# Reshaping a nanobody against a universal stress protein

The starting design is a nanobody modelled against a Planctomycetales universal stress protein, with all three CDR loops and part of its framework touching the target. Binding was never measured: every structure and effect here is a computer prediction.

Target: MGLIQKVLVPTDFSTNADKALEFAMTLAASCQASLHLLYVDDDPLLNSPTTSEDFRAKFEDRMASTLASLLDDEHRRSLRTEYAVARGDAAMEIVDYAAEHEIDLIVVGTKGRSSIADILLGSVANKVVHKAKCPVVTVRP

Starting nanobody: EVQLVESGGGVVQPGGSLRLSCVASRIDLRLRITAWYRQTPGNQRDWLATILDDGSIAYADSVKGRFTVSRDNAKNTVYLQMNSLRPEDTALYYCRDIERGYWGQGTLVTVSS

Folding the sequences together gives this model.
Amino acid sequence: MGLIQKVLVPTDFSTNADKALEFAMTLAASCQASLHLLYVDDDPLLNSPTTSEDFRAKFEDRMASTLASLLDDEHRRSLRTEYAVARGDAAMEIVDYAAEHEIDLIVVGTKGRSSIADILLGSVANKVVHKAKCPVVTVRP
Amino acid sequence: EVQLVESGGGVVQPGGSLRLSCVASRIDLRLRITAWYRQTPGNQRDWLATILDDGSIAYADSVKGRFTVSRDNAKNTVYLQMNSLRPEDTALYYCRDIERGYWGQGTLVTVSS
Repeated sequence: MGLIQKVLVPTDFSTNADKALEFAMTLAASCQASLHLLYVDDDPLLNSPTTSEDFRAKFEDRMASTLASLLDDEHRRSLRTEYAVARGDAAMEIVDYAAEHEIDLIVVGTKGRSSIADILLGSVANKVVHKAKCPVVTVRP
Repeated sequence: EVQLVESGGGVVQPGGSLRLSCVASRIDLRLRITAWYRQTPGNQRDWLATILDDGSIAYADSVKGRFTVSRDNAKNTVYLQMNSLRPEDTALYYCRDIERGYWGQGTLVTVSS
């Protein structure tokens, strides 16, 4: 864990995701690490074959701006940040992004609805924990 | 705080039409991405259409040609005009502010044969 230089925070703009982001911003600042924010659109909007390329580009640009707005002014000025919008299966896109960008730590929020194990996770977070090649931190609400 | 309120649902015969409204408070829909969804009991919400802040619109294949989205900026309202309704269109209809994930309470549409 002594080589944390890139932190990934996937978000669906939920309250749980906001709490994970708050933790990740503090951690990245403490480690002088860059922060990667990722939104994965698993909605058919971006996957529809009839959606124009222009519409997709506008949507992605707007969502990237929304990601940037999640940081307060201090962190926006002081943290190196990357914003990405992907489409597809959320867990797989998160894992693929982490591998492609050599992410050192993934920070995710949890959902408290699984009864499978002592570490109760939502379906996306659970898949990320099992498939990621780097450490994963789960942030409880 | 932020509220989205759907209205205009009701009972209609097959082939009929309804116009749903999504009225927002404390956010300006001219500056937001708004989408329409529907849900039947026990199923996930299905996406129907999205309107961008610049007025560009995309539709799901299942409703293209029958449903139309529009926005009235003076009333801070997004509409879903539903034509040629079928029994399978029976659902609870929601609007959503995509950028922050706010949902309305839903309005019920029943298409009875």

Numbering runs sequentially along each chain, without an antibody scheme. The CDRs gather around a target helix carrying F55, K58, F59, R62 and M63, while framework residues Y37 and W47 meet the loop around target D43. Each step mutates the best design so far and is compared with it.

## Step 1

In CDR2, S56 and A58 both rest on target F55, and S56 hydrogen-bonds to target K58. What do S56→D and A58→V do?

Result: The variant is predicted to bind more weakly, with no reliable pose. Added charge or bulk may be unwelcome beside that aromatic ring. Neither mutation is kept.

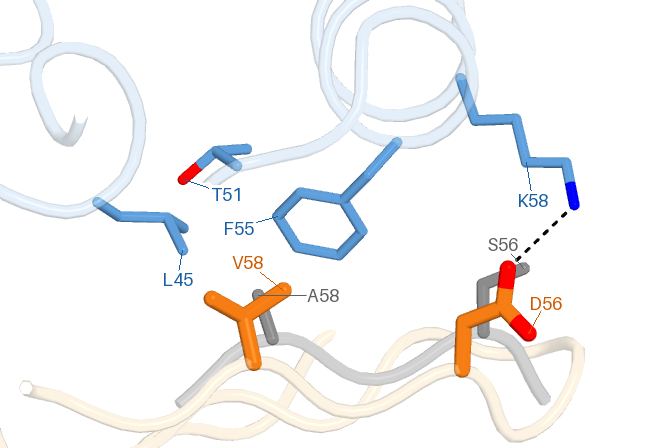
S56→D and A58→V near target F55 and K58, with old side chains gray, new ones orange and target residues blue. Here and below, any dashes link polar atoms that lie close in one sampled model; a bond that most other predictions lack is treated as absent in the text.

## Step 2

I33 in CDR1 packs against target F59 and R62, while I57 in CDR2 grazes target F55. How do I33→T and I57→K fare?

Result: The predicted effect is negative, and both are dropped. K57 remains peripheral, and T33 touches only F59. A polar hydroxyl may suit this largely nonpolar spot poorly.

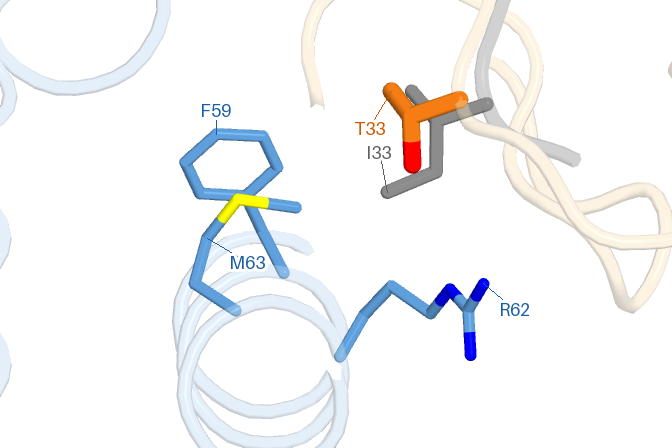
I33→T beside target F59, R62 and M63.

## Step 3

In CDR2, T50 lies against target L45 and F55, and Y59 brushes the target's own T50. What follows from T50→W and Y59→Q?

Result: Weaker binding is predicted, and the pose becomes uncertain. Tryptophan may be too large for threonine's space. The pair is discarded.

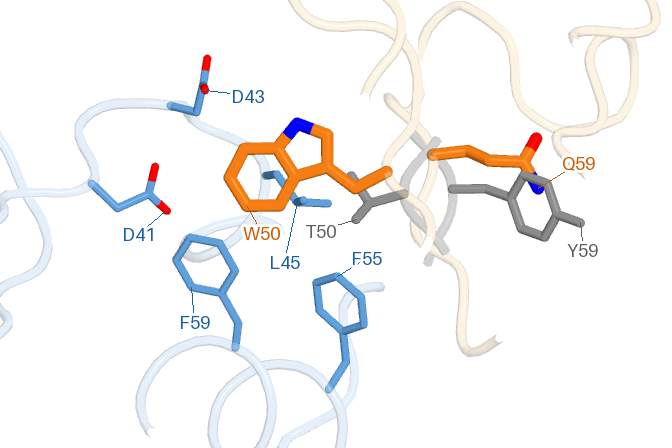
T50→W and Y59→Q near target D43, L45, F55 and F59.

## Step 4

Binder T50 packs on target L45 and F55, and R100 in CDR3 hydrogen-bonds to target S69. What about T50→N with R100→I?

Result: This design is predicted to bind more weakly and is set aside. N50 touches L45 but not F55, and I100 finds no stable partner. Either loss could be responsible.

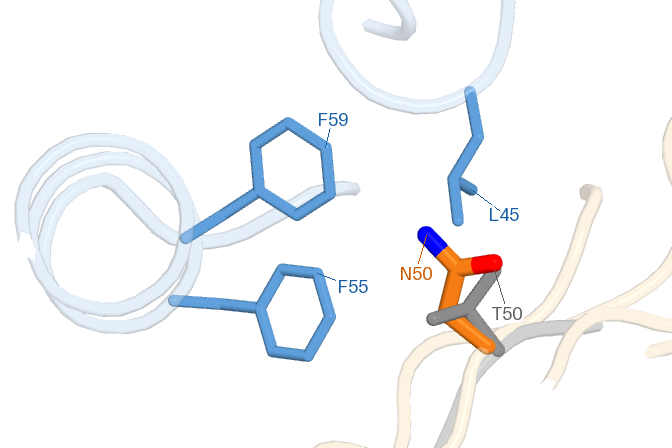
T50→N beside target L45, F55 and F59.

## Step 5

D54 in CDR2 forms a salt bridge with target K58, while G101 in CDR3 has no lasting contact. What happens with D54→G and G101→N?

Result: The variant is predicted to bind more tightly and becomes the best design so far. The salt bridge goes, but N101 hydrogen-bonds to the backbone of target D12 and packs on target F13. Binder E99 also gains a hydrogen bond to target T66. These additions plausibly outweigh the loss.

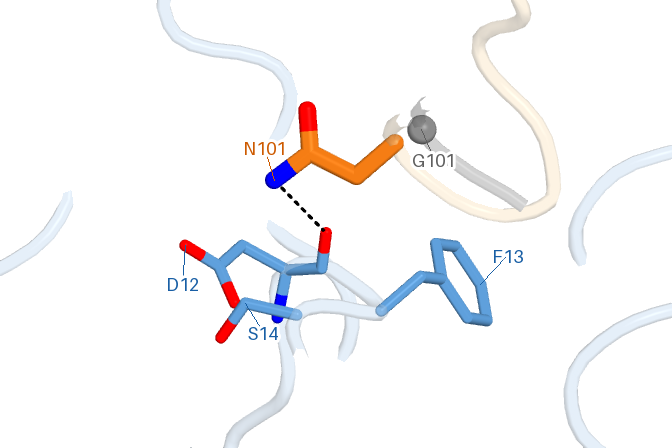
G101→N beside target D12, F13 and S14.

## Step 6

In CDR3, I98 packs on target F59 and M63, and E99 pairs with target R62 and hydrogen-bonds to T66. How do I98→F and E99→D compare?

Result: The predicted effect is positive, and both carry forward. F98 lies against F59, binder I33 now reaches M63, and D99 keeps both polar links. Aromatic packing and a shorter, less flexible acid may each help.

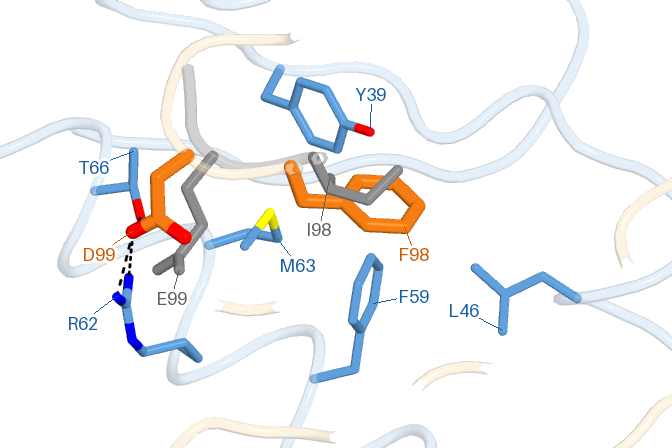
I98→F and E99→D among target F59, R62, M63 and T66.

## Step 7

D99 bonds to target R62 and T66, while N101 bonds to the target D12 backbone and touches F13 and S14. What do D99→Q and N101→S bring?

Result: Predicted binding is much weaker, so neither stays. Neutral Q99 merely rests against R62 and T66, and the shorter S101 touches only F13. Losing the salt bridge and both hydrogen bonds probably explains the drop.

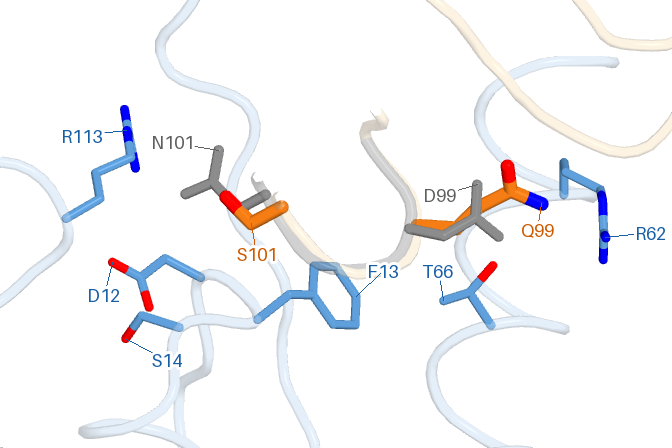
D99→Q and N101→S near target D12, F13, R62 and T66.

## Step 8

I57 only skims target F55, whereas F98 packs on target F59. What is the effect of I57→T with the reversion F98→I?

Result: The pair is predicted to bind more weakly and is not retained. T57 stays marginal, while I98 touches target M63 instead of F59. This suggests that the ring at 98 matters, though it was not changed alone.

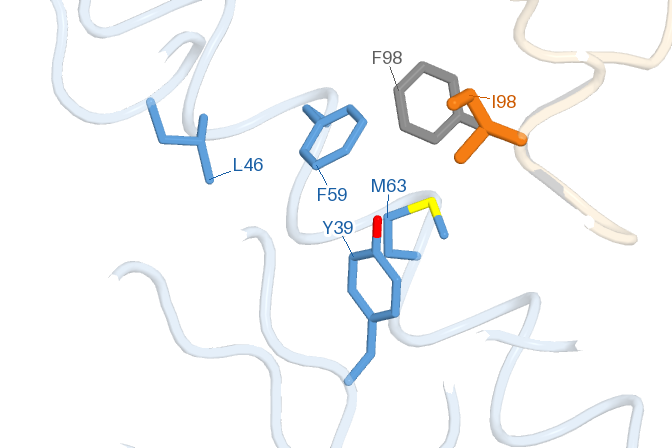
F98→I beside target F59 and M63.

## Step 9

D53 in CDR2 makes a salt bridge with target R62, and F98 meets target F59. How does the design respond to D53→T and F98→W?

Result: The predicted effect is strongly negative; both are dropped. W98 touches more of the target, adding Y39 and D43, but T53 hardly reaches R62, and binder S56 and D99 lose hydrogen bonds. The extra packing apparently cannot repay those losses.

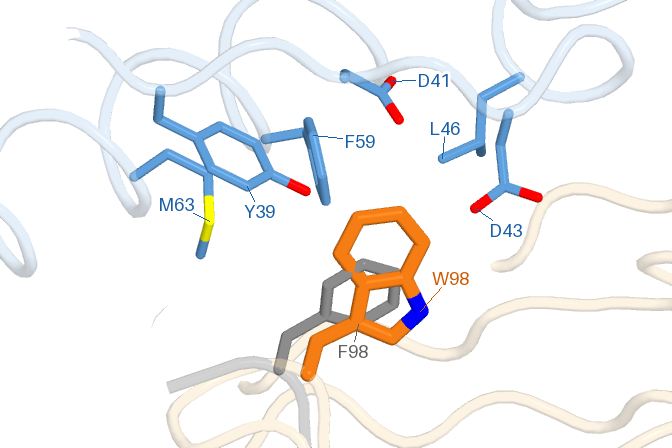
F98→W among target Y39, D43 and F59.

## Step 10

L52 in CDR2 nestles against target F55, K58 and F59, and N101 bonds to the target D12 backbone. What comes of L52→V and N101→L?

Result: The variant is predicted to bind far more weakly, without a dependable pose, and is discarded. Valine has less reach, and leucine's side chain cannot hydrogen-bond; either might matter.

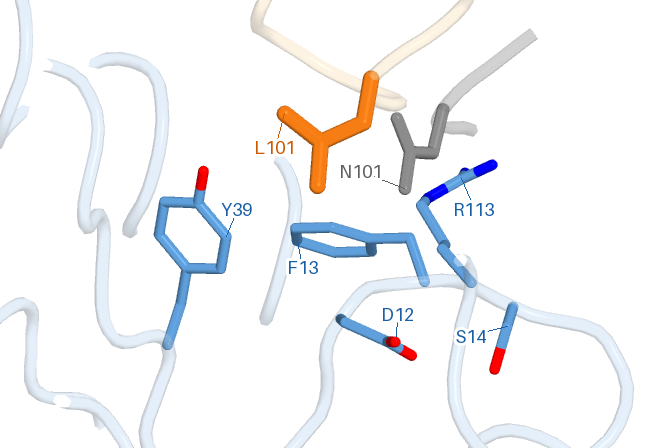
N101→L near target D12, F13 and S14.

## Step 11

I33 contacts target F59, R62 and M63, while D99 links to target R62 and T66. Where do I33→F and D99→E lead?

Result: Much weaker binding is predicted, and neither is kept. F33 has the same partners, and E99 retains the salt bridge but misses T66. Binder L52 loses target F59, perhaps because the larger side chains disturb the fit.

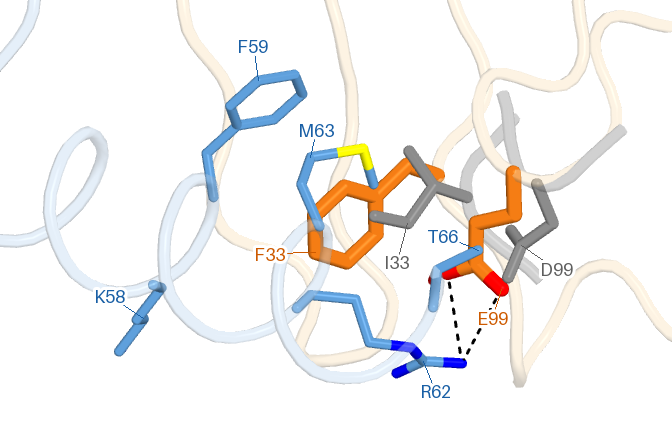
I33→F and D99→E near target F59, R62, M63 and T66.

## Step 12

Target R62 hydrogen-bonds to the backbone of L31 in CDR1 and pairs with binder D53. What do L31→Y and D53→Y change?

Result: The predicted effect is large and negative, so both are left behind. The backbone bond survives, but Y53 only packs against R62, and binder R32 now sits near that like charge. As in step 9, removing the acid at 53 is a likely cost.

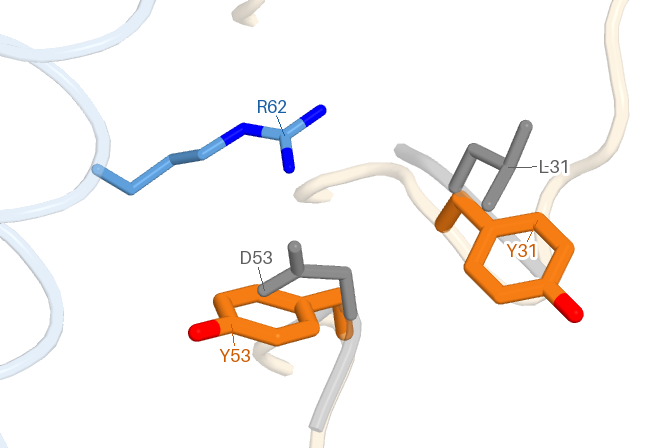
L31→Y and D53→Y around target R62.

## Step 13

L52 touches target F55, K58 and F59, and A58 also leans on F55. How does L52→V fare alongside A58→S?

Result: This variant is predicted to bind much more weakly, with its placement unresolved, and is dropped. Both valine variants at 52 behave alike, suggesting that leucine's reach matters.

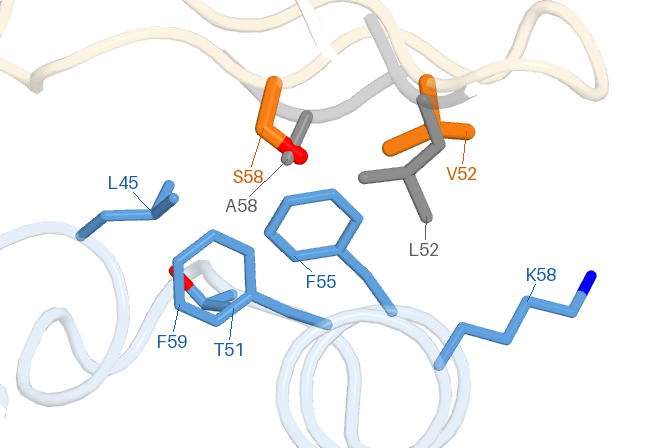
L52→V and A58→S near target F55, K58 and F59.

## Step 14

D99 engages target R62 and T66, and N101 engages the target's D12–S14 loop. What happens with D99→E and N101→Y?

Result: Predicted binding weakens sharply, and neither carries forward. E99 still pairs with R62, and Y101 packs on target F13, S14 and R113. The hydrogen bonds to T66 and D12 vanish, however, and packing seems a poor substitute.

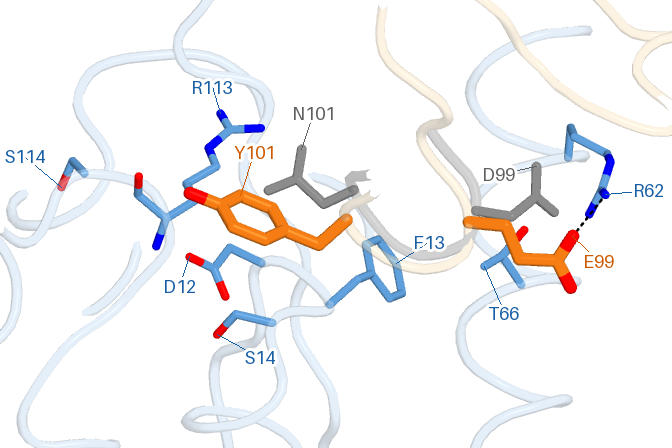
D99→E and N101→Y near target D12, F13, R62, T66 and R113.

## Step 15

I33 sits on target F59, R62 and M63, while R96 in CDR3 lies near the similarly charged target R113. What do I33→H and R96→G do?

Result: The design is predicted to bind far more weakly, and no trustworthy pose emerges. A polar ring may fit badly at 33, or glycine may loosen CDR3. Both are discarded.

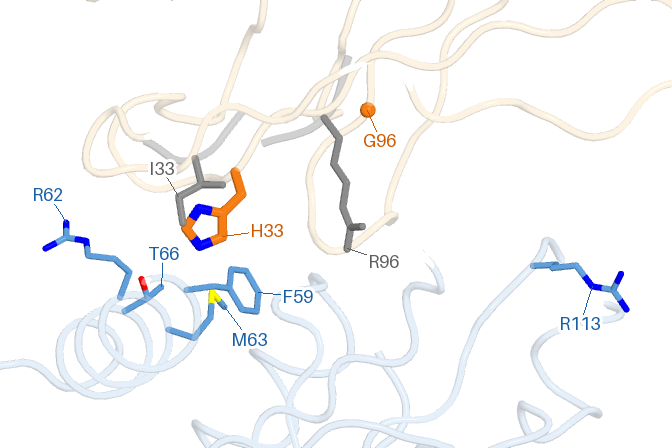
I33→H and R96→G near target F59, R62, M63 and R113.

## Step 16

L31 bonds through its backbone to target R62, and I33 packs on target F59, R62 and M63. How do L31→S and I33→V fare?

Result: Tighter binding is predicted, making this the best design so far. S31 and V33 keep the same partners, so the contacts do not explain the gain. Valine may simply fit more comfortably while staying nonpolar.

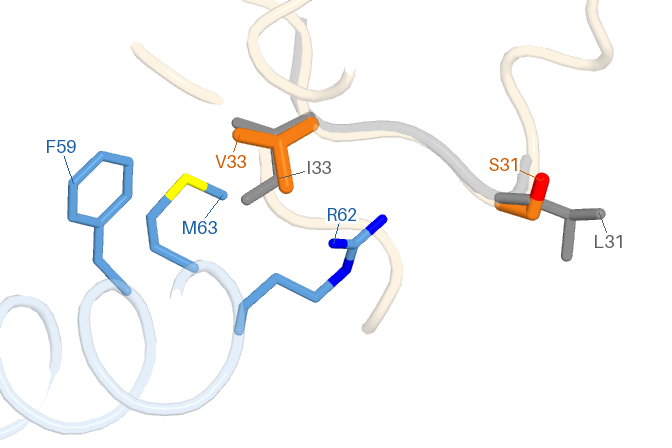
L31→S and I33→V beside target F59, R62 and M63.

## Step 17

R32 in CDR1 grazes target R62, and L52 packs on target F55, K58 and F59. What follows from R32→W and L52→S?

Result: The predicted effect is strongly negative, the pose is uncertain, and neither is kept. Serine probably gives up leucine's nonpolar packing, though the bulky tryptophan could also interfere.

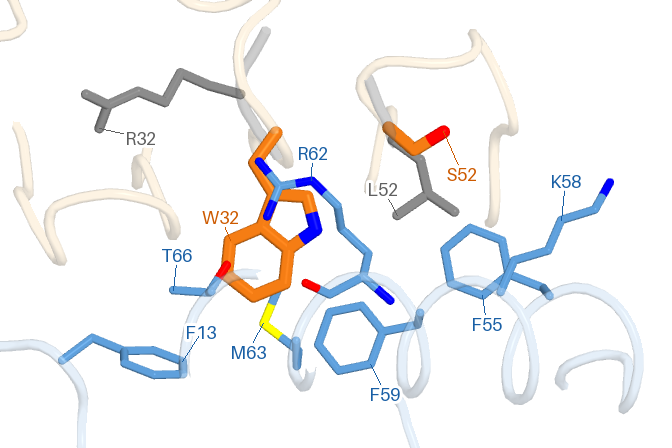
R32→W and L52→S, overlaid on the earlier design's pose, near target F55, K58, F59 and R62.

## The final design

The best design overall comes from step 16 and carries L31→S, I33→V, D54→G, I98→F, E99→D and G101→N. It is predicted to bind much more tightly than the start, with a confidently modelled interface.

Final nanobody: EVQLVESGGGVVQPGGSLRLSCVASRIDLRSRVTAWYRQTPGNQRDWLATILDGGSIAYADSVKGRFTVSRDNAKNTVYLQMNSLRPEDTALYYCRDFDRNYWGQGTLVTVSS

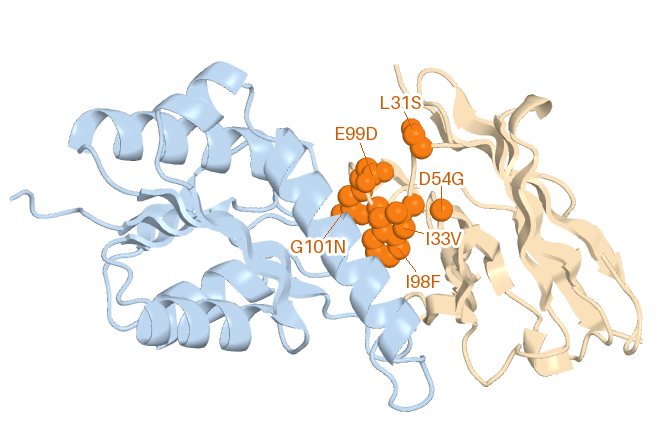
The final complex, with the target pale blue, the binder pale orange and side chains that differ from the start as orange spheres.

## What this target wants

Because mutations came in pairs, preferences at single positions are inferences. Over target F55, F59 and M63, the predictions favor nonpolar side chains of the right size: valine at binder position 33, leucine at 52 and phenylalanine at 98, with small residues retained at 50, 56 and 58. Binder Y37 and W47 hold the loop around target D43 and were never varied.

The favored polar contacts are aspartates at 53 and 99 flanking target R62, the latter also bonding to T66, and asparagine at 101 reaching the target D12 backbone. Position 31 binds through its backbone, so serine suffices, and the salt bridge from 54 appears dispensable.

The predictions argue against shortening L52, placing bulky or polar residues at 33, replacing the aspartates at 53 and 99, or trading the hydrogen bond at 101 for more packing.